Changes to a minibinder against an Entomomonas cupin domain protein

The starting design was a 77-residue minibinder that met its target with an N-terminal strand, the loop after it and two helices. The target was the quercetin 2,3-dioxygenase C-terminal cupin domain-containing protein from Entomomonas, or possibly one domain of it.

Target sequence: MNHKQISIRGCILCIGNGVEDDTFTNPNKNVGEINHYIFPILGSGSVSNGQKSLLLEEGKLTDLTAFVGNEINYQVAKESEWVAFNSLLERTMNVQIITETPTNLYKNDLEETIFVALKGEVTINEKSLLPFKSGRLFKSNKATIILNENSILAAITFKE

Starting binder sequence: SDWEPIGASFEPETIVAFMRIERKETGADPETVFRTVRANLKQIIKENAEYFGQSDEEFEAAMQEAKRVFEAEVAAE

Co-folded model of the target and the binder:
């Protein structure tokens, strides 16, 4: 299992590719109010904390906040691709997945937005993001978002 | 500008959060927590260098600021 870990303004992304069926433990097991999400880019899997178990579906963001406080074990399929989003900050984190070019401009009047490309190439205000590159949009500013074919974008915000 | 690309980085607030977790899990003194977290985060930066836009100098400055904040936090307990 290949794992990458990056930090973008308080969001920790754990990125994995399944070479074979495998399990791993999320290191952020002891955070009570911190949000945890997982998104299978390709393939499927499951998650368990020893008491609950959930199936993970390709292309669907799953909120794992209820699993926080225990070790979280993931089972991932061979040749799967996935990303987990963790906040280590004492602020509520929201993640929105965008898979189609929006018809309207993006705007958030409450918080800045961190954009992270998860797959393919995404253009925001005429600047390209390749996978796991990121940028920030200051609150109340507008963004034209364009997704190339088979692209996926995450929009990450934190409540103050 | 209203939109700017950013590289990955460990900012002081994030580093303090790692220190809190390490202390809670191990019970180690603040200096030991600092050294452990610094080593772990340096390794993550090394393994993921293509994504990080934080220089070694910037990382060390962020570590020192985080150390200052964390030690003050522990001392106020």
């Amino acid at each position: 299992m290949n794992h990458k870990q990056i930090s973008i303004r308080g969001c920790i992304l754990c990125i994995g590719n399944g070479v074979e069926d495998d399990t791993f433990t999320n290191p952020n097991k002891n955070v009570g109010e911190i949000n945890h999400y997982i998104f299978p880019i390709l393939g499927s899997g499951s998650v368990s904390n020893g008491q609950k178990s959930l199936l993970l579906e390709e292309g669907k963001l799953t909120d794992l906040t209820a699993f926080v406080g225990n070790e979280i074990n993931y089972q991932v399929a061979k040749e799967s691709e996935w990303v987990a989003f963790n906040s280590l900050l004492e602020r509520t984190m929201n993640v929105q997945i965008i898979t189609e070019t929006p018809t309207n401009l993006y705007k958030n009047d409450l918080e800045e937005t961190i954009f992270v490309a998860l797959k393919g190439e995404v253009t925001i205000n005429e600047k390209s993001l390749l996978p796991f590159k990121s940028g920030r949009l200051f609150k109340s500013n507008k963004a034209t978002i364009i997704l190339n074919e088979n692209s996926i974008l995450a929009a990450i915000t934190f409540k103050e | 500008s209203d939109w700017e690309p950013i590289g990955a980085s460990f900012e002081p607030e994030t580093i303090v959060a790692f220190m809190r977790i390490e202390r809670k899990e191990t019970g180690a003194d603040p200096e030991t927590v600092f050294r452990t977290v610094r080593a772990n985060l340096k390794q993550i930066i090394k393994e993921n260098a293509e994504y990080f836009g934080q220089s070694d100098e910037e990382f060390e400055a962020a570590m020192q600021e985080a150390k200052r904040v964390f030690e003050a936090e522990v001392a106020a307990e």

All structures and outcomes described here were predicted by a model, and none was measured in an experiment.

The binder's strand paired with a target strand, with backbone hydrogen bonds from binder Glu4 to target Arg136 and from binder Ile6 to target Ser134. Binder Trp3 lay against a largely hydrophobic patch alongside. The following loop crossed target residues Ile6 to Arg9. The first helix rested on target Ile12, Leu88 and Leu89, while the second helix and the residue just beyond it covered target Lys4 to Ile6. Each variant was made from, and compared with, the best design so far, called the baseline.

1. The change p.Ala17Phe put an aromatic ring in the first helix, where the alanine had rested against target Leu88. It was predicted to be deleterious and was dropped. The phenylalanine still touched Leu88 but found no further partner, which suggested that this spot had little use for extra bulk.

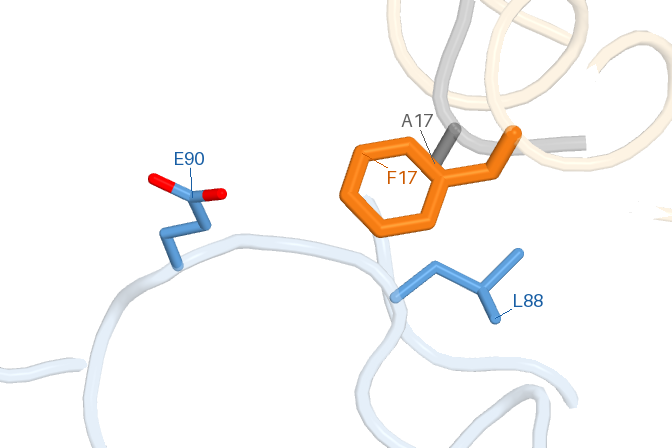
Close-up of p.Ala17Phe, with the old side chain in gray, the new one in orange and target residues Leu88 and Glu90 in blue. Only one of the repeated predictions is pictured each time, with dashes for its possible hydrogen bonds; the discussion ignores those that don't recur across predictions.

2. In the binder's loop, p.Glu11Trp replaced a glutamate that lay along target Arg9 and formed a salt bridge with it. This variant was expected to be a weaker binder, and the baseline stood. Tryptophan stayed against Arg9 without the charge pairing, and binder Ile21 lost contact with target Val31. A large neutral ring was probably a poorer partner for the arginine than a carboxylate.

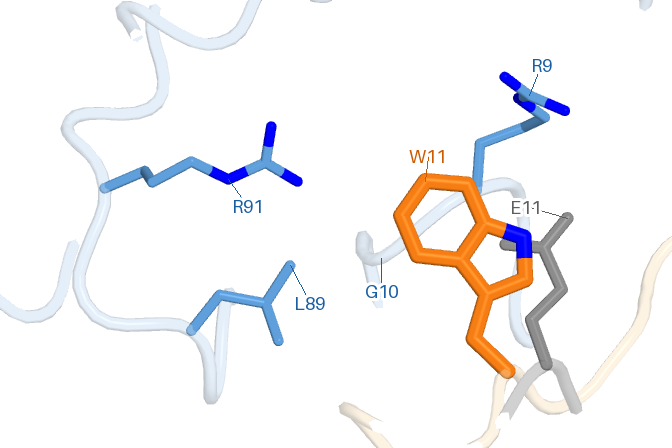
The change p.Glu11Trp, shown with target Arg9, Gly10, Leu89 and Arg91.

3. The strand was altered by p.Glu4Trp. The glutamate had made a backbone hydrogen bond and a salt bridge with target Arg136, and had lain against both Arg136 and Phe138. The change was predicted to be deleterious and was not kept. The new tryptophan lost those bonds and settled on target Phe115, Ile124 and Gly135 to Leu137, the patch used by binder Trp3. Trp3 in turn left Phe115, binder Asp2 lost its backbone bond to target Phe138, and binder Ile6 left target Arg9. The adjacent rings apparently competed for one site and disturbed the strand pairing.

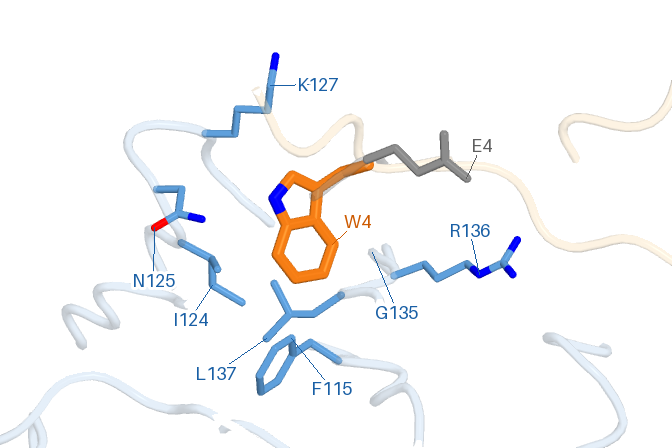
The change p.Glu4Trp, shown with target Phe115, Ile124, Asn125, Lys127 and Gly135 to Leu137.

4. With p.Ala8Tyr, a tyrosine took the place of a loop alanine that touched target Ile6. A weaker binder was expected, so the alanine stayed. The tyrosine reached target Ile6, Ser7, Ile8, Phe132 and Ser134 and hydrogen-bonded to the Phe132 backbone. However, binder Ile6 no longer lay against target Arg9 and Ser134, and binder Ile21 left target Val31. The ring may have won its contacts by displacing its neighbours.

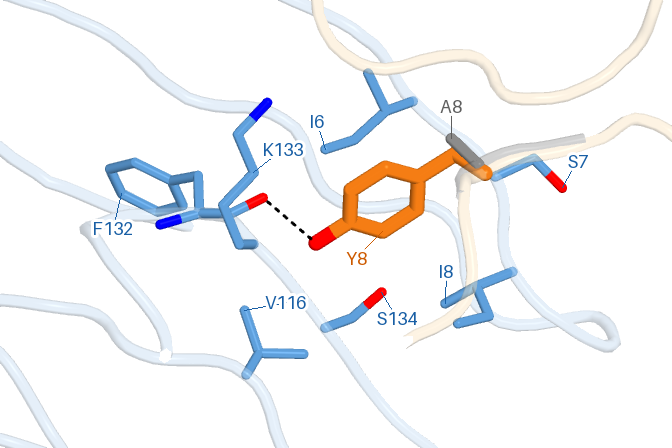
View of p.Ala8Tyr among target Ile6 to Ile8, Val116 and Phe132 to Ser134.

5. The change p.Glu25Arg reversed the charge of a first-helix residue that hydrogen-bonded to target Asn30. The predicted effect was neutral, and the baseline was retained. Arginine found no lasting partner on the target, so the original hydrogen bond probably contributed little, as is common for polar contacts that compete with water.

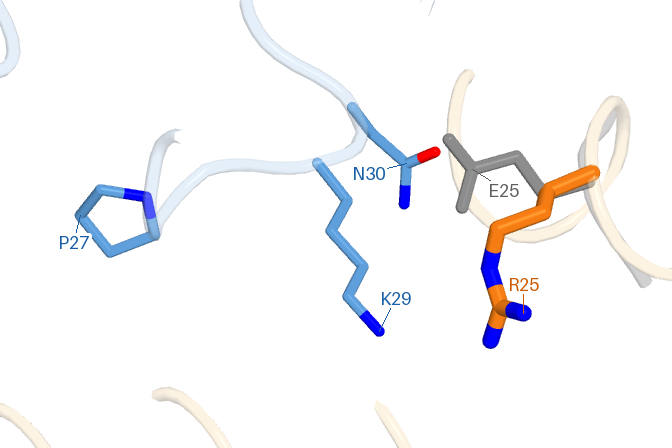
View of p.Glu25Arg with target Pro27, Lys29 and Asn30.

6. Earlier in the same helix, p.Glu13Asp shortened a side chain that touched target Leu89 and formed a salt bridge with target Arg91. The variant was expected to bind about as well as the baseline and was not adopted. Aspartate kept the Leu89 contact but not the bridge. Elsewhere, binder Glu25 gained a salt bridge with target Lys29, and binder Ile21 left target Val31. Either the Arg91 bridge mattered little or the new one made up for it.

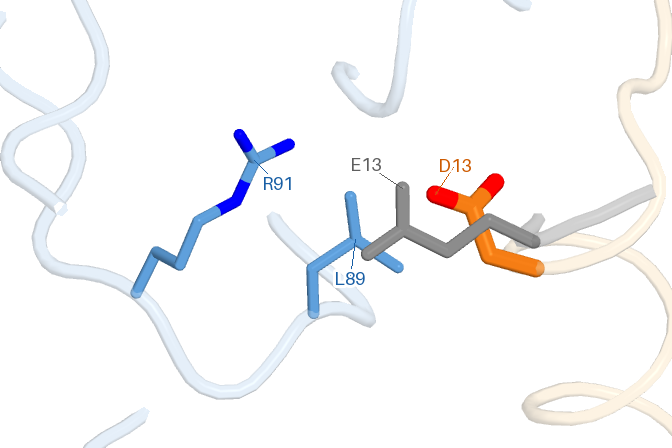
Close-up of p.Glu13Asp with target Leu89 and Arg91.

7. The change p.Thr14His enlarged a first-helix residue that only grazed target Ser7, Gly10, Ile12, Leu88 and Leu89. It was predicted to be strongly deleterious and was discarded. Histidine pressed against target Arg9, Gly10 and Leu88 and hydrogen-bonded to the Gly10 backbone. Meanwhile binder Glu11 lost its hold on target Arg9, and binder Glu13 lost its bridge to target Arg91. The threonine's light contacts likely marked a confined space, which could take a ring only at the expense of the surrounding interface.

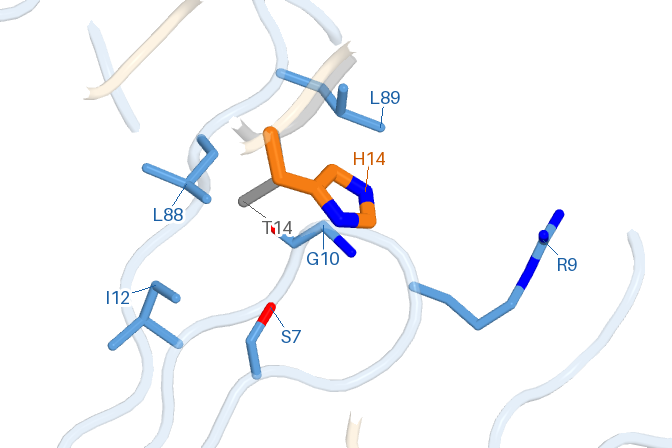
Close-up of p.Thr14His among target Ser7, Arg9, Gly10, Ile12, Leu88 and Leu89.

8. In the strand, p.Glu4Asp removed a methylene from the glutamate that paired with target Arg136 and touched target Phe138. The result was expected to be a weaker binder and was set aside. Aspartate preserved only the backbone bond to Arg136, without the salt bridge or the packing, and binder Asp2 lost its backbone bond to Phe138. Taken with the tryptophan variant, this suggested that the site favored glutamate's reach and shape, and that charge alone was not enough.

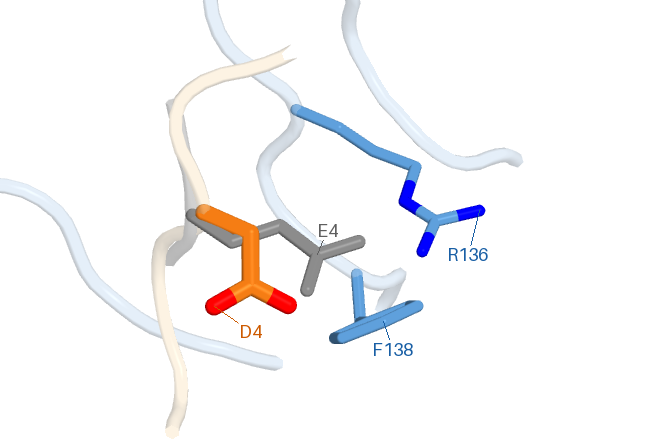
The change p.Glu4Asp beside target Arg136 and Phe138.

9. Just past the second helix, p.Phe52Leu replaced a ring that rested on target Ile6. The prediction was deleterious, leaving the baseline as it was. Leucine made no stable contact with the target, and binder Asn48 drew away from target Lys4 and Ile6. Target Lys4 gained a salt bridge from binder Glu50 and a hydrogen bond from binder Tyr51, but these apparently could not replace the hydrophobic cover over target Ile6.

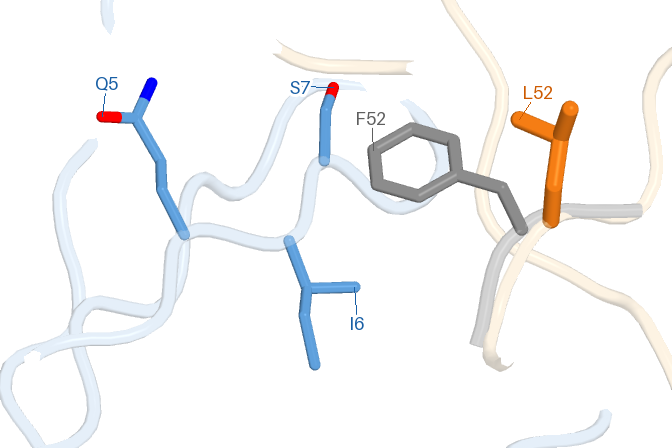
View of p.Phe52Leu with target Gln5, Ile6 and Ser7.

10. The change p.Trp3Phe placed a smaller aromatic ring in the strand. Tryptophan had contacted target Phe115, Ile124, Asn125, Lys127, Leu129 and Gly135 to Leu137, and had hydrogen-bonded to the Ile124 backbone. The change was predicted to be beneficial, and this variant became the baseline. Phenylalanine covered the same patch apart from Leu129, gave up the Ile124 bond, and used its own backbone to hydrogen-bond with Lys127. Binder Asp2 lost its backbone bond to target Phe138, and binder Ile21 left target Val31, so those losses alone were unlikely to explain earlier setbacks. The smaller ring may have fitted more comfortably, though the contacts did not clearly account for the gain.

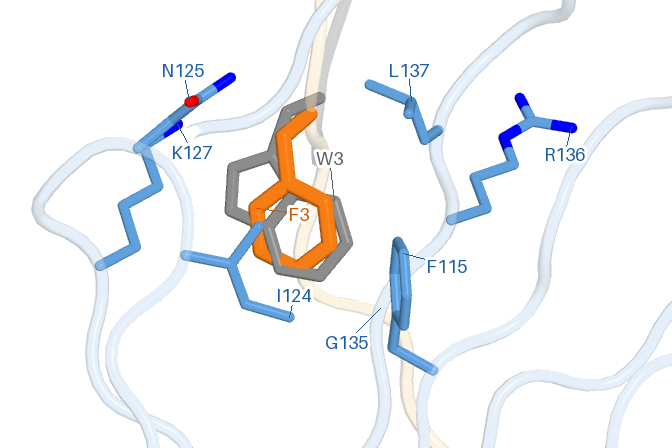
Close-up of p.Trp3Phe with target Phe115, Ile124, Asn125, Lys127 and Gly135 to Leu137.

11. On the baseline now carrying Phe3, p.Ala8Ser added a hydroxyl to the loop residue touching target Ile6. This was predicted to be neutral and was not carried forward. Serine kept that contact and hydrogen-bonded to the backbone of target Ser7, while binder Ile6 and Glu11 both parted from target Arg9. Position 8 seemed to tolerate a small side chain better than tyrosine. The Glu11 salt bridge also vanished at no net cost, so its loss may not have been the whole problem with p.Glu11Trp.

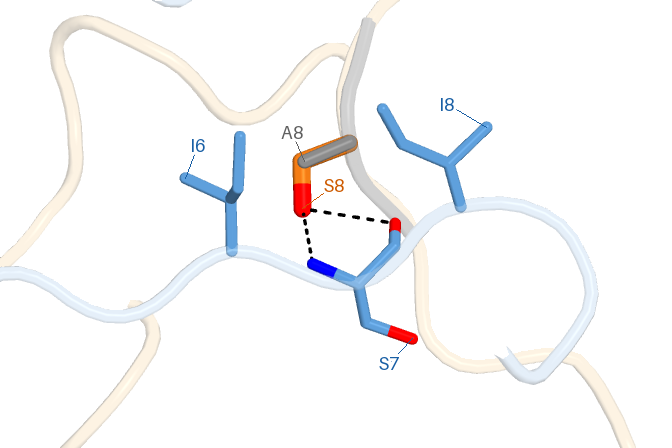
The change p.Ala8Ser beside target Ile6, Ser7 and Ile8.

12. At the binder's N-terminus, p.Ser1Asp replaced a serine that hydrogen-bonded to target Lys127. Predicted binding was essentially unchanged, and the serine stayed. Aspartate formed a salt bridge with the same lysine. At a chain end that was probably mobile, trading one polar contact for another seemed to count for little.

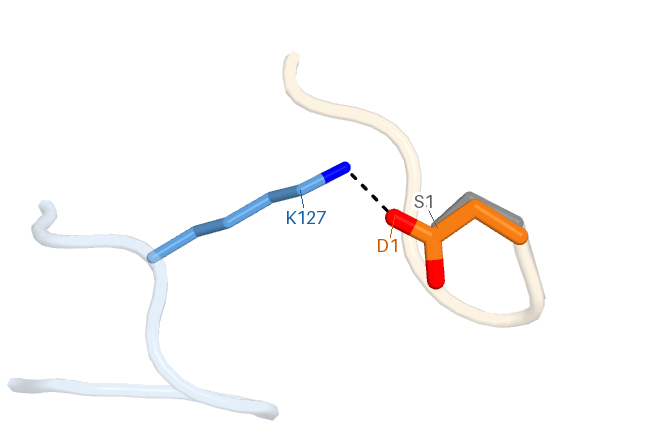
View of p.Ser1Asp with target Lys127.

13. The change p.Lys24Leu put a hydrophobic side chain in the first helix, where the lysine had no persistent contact with the target. The variant was expected to be neither a stronger nor a weaker binder, so the baseline held. Leucine did reach target Asn30, but that polar loop residue presumably offered little hydrophobic surface to bury.

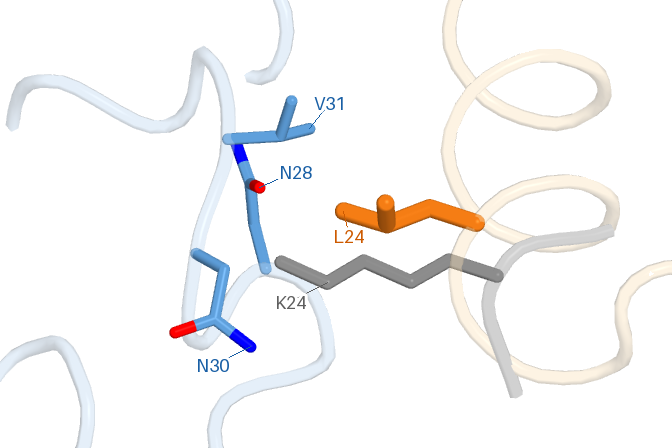
Close-up of p.Lys24Leu with target Asn28, Asn30 and Val31.

14. In the second helix, p.Asn48Arg replaced an asparagine that sat against target Lys4, Gln5 and Ile6 and hydrogen-bonded to the Gln5 backbone. Predicted to be deleterious, the change was dropped. Arginine still touched Lys4 and Ile6, but left Gln5 and bonded to the backbone of target His3. Binder Glu11 also lost its packing and salt bridge with target Arg9. The longer side chain probably overshot the asparagine's partner, and its positive charge may have been unwelcome beside Lys4.

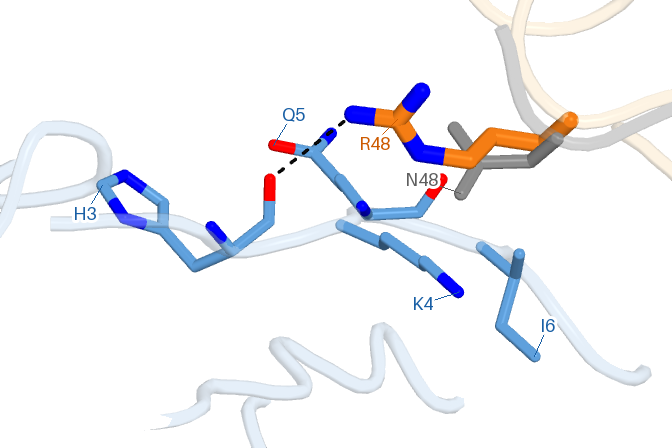
The change p.Asn48Arg, shown with target His3, Lys4, Gln5 and Ile6.

15. With p.Pro5Ser, a more flexible residue replaced the strand proline that leaned on target Lys127. The prediction was neutral, and the proline was retained. Serine only brushed target Lys127, Leu129, Ser134 and Gly135, while binder Asp2 recovered its backbone bond to target Phe138. The loss and the gain may have cancelled, or both may have been minor.

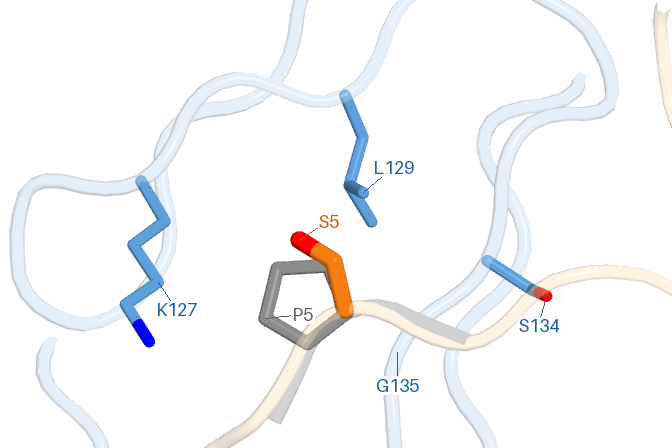
View of p.Pro5Ser with target Lys127, Leu129, Ser134 and Gly135.

16. The change p.Phe10Trp enlarged an aromatic loop residue that lay against target Ser7. This variant was expected to be a stronger binder and became the baseline. Tryptophan kept the Ser7 contact and extended to target Ile12, which binder Phe18 also touched. The larger ring likely buried more hydrophobic surface, and it did so with no contact lost elsewhere.

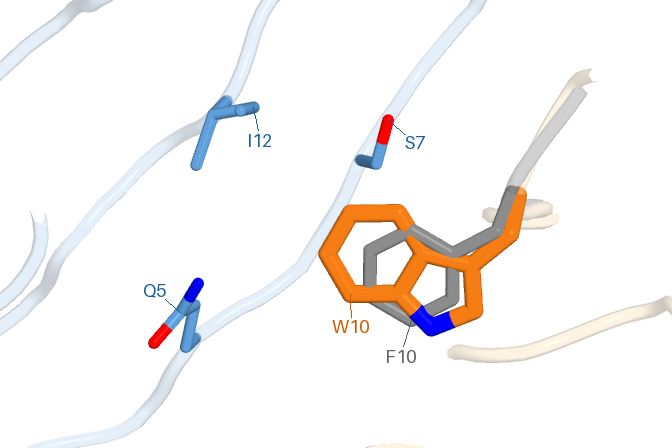
Close-up of p.Phe10Trp with target Gln5, Ser7 and Ile12.

The best design overall carried p.Trp3Phe/p.Phe10Trp. It was expected to be a much stronger binder than the starting design, and its interface was modelled with confidence.

Final binder sequence: SDFEPIGASWEPETIVAFMRIERKETGADPETVFRTVRANLKQIIKENAEYFGQSDEEFEAAMQEAKRVFEAEVAAE

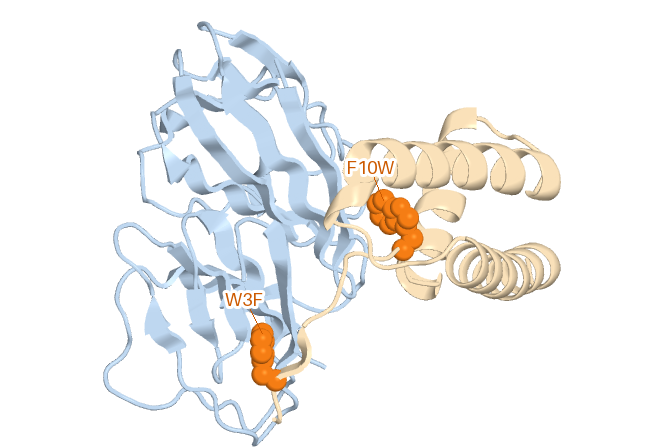
The whole final complex, with the target in pale blue, the binder in pale orange and the changed side chains, Phe3 and Trp10, as orange spheres.

Against this target, the predictions favored a binder whose backbone paired with target Ser134, Arg136 and Ser7, supported by aromatic side chains sized to each site. Phenylalanine was preferred to tryptophan at binder position 3, on the patch around target Phe115, Ile124 and Leu137. The reverse held at position 10, where tryptophan reached target Ile12. At position 52, phenylalanine covered target Ile6 where leucine did not.

Among the binder's polar residues, the predictions favored glutamate at position 4 beside target Arg136, glutamate at position 11 beside target Arg9, and asparagine at position 48 on the backbone of target Gln5. In the final model both glutamates lay against their arginines without salt bridges, so their fit may have mattered as much as their charge.

The main thing to avoid was a ring in place of a small interface residue, at binder positions 8, 17 and above all 14, or a second large aromatic at position 4. The changes tried at positions 1, 5, 13, 24 and 25 made little predicted difference. New contacts were not enough in themselves, and the predictions favored side chains that suited the available space while leaving the central strand pairing and loop contacts in place.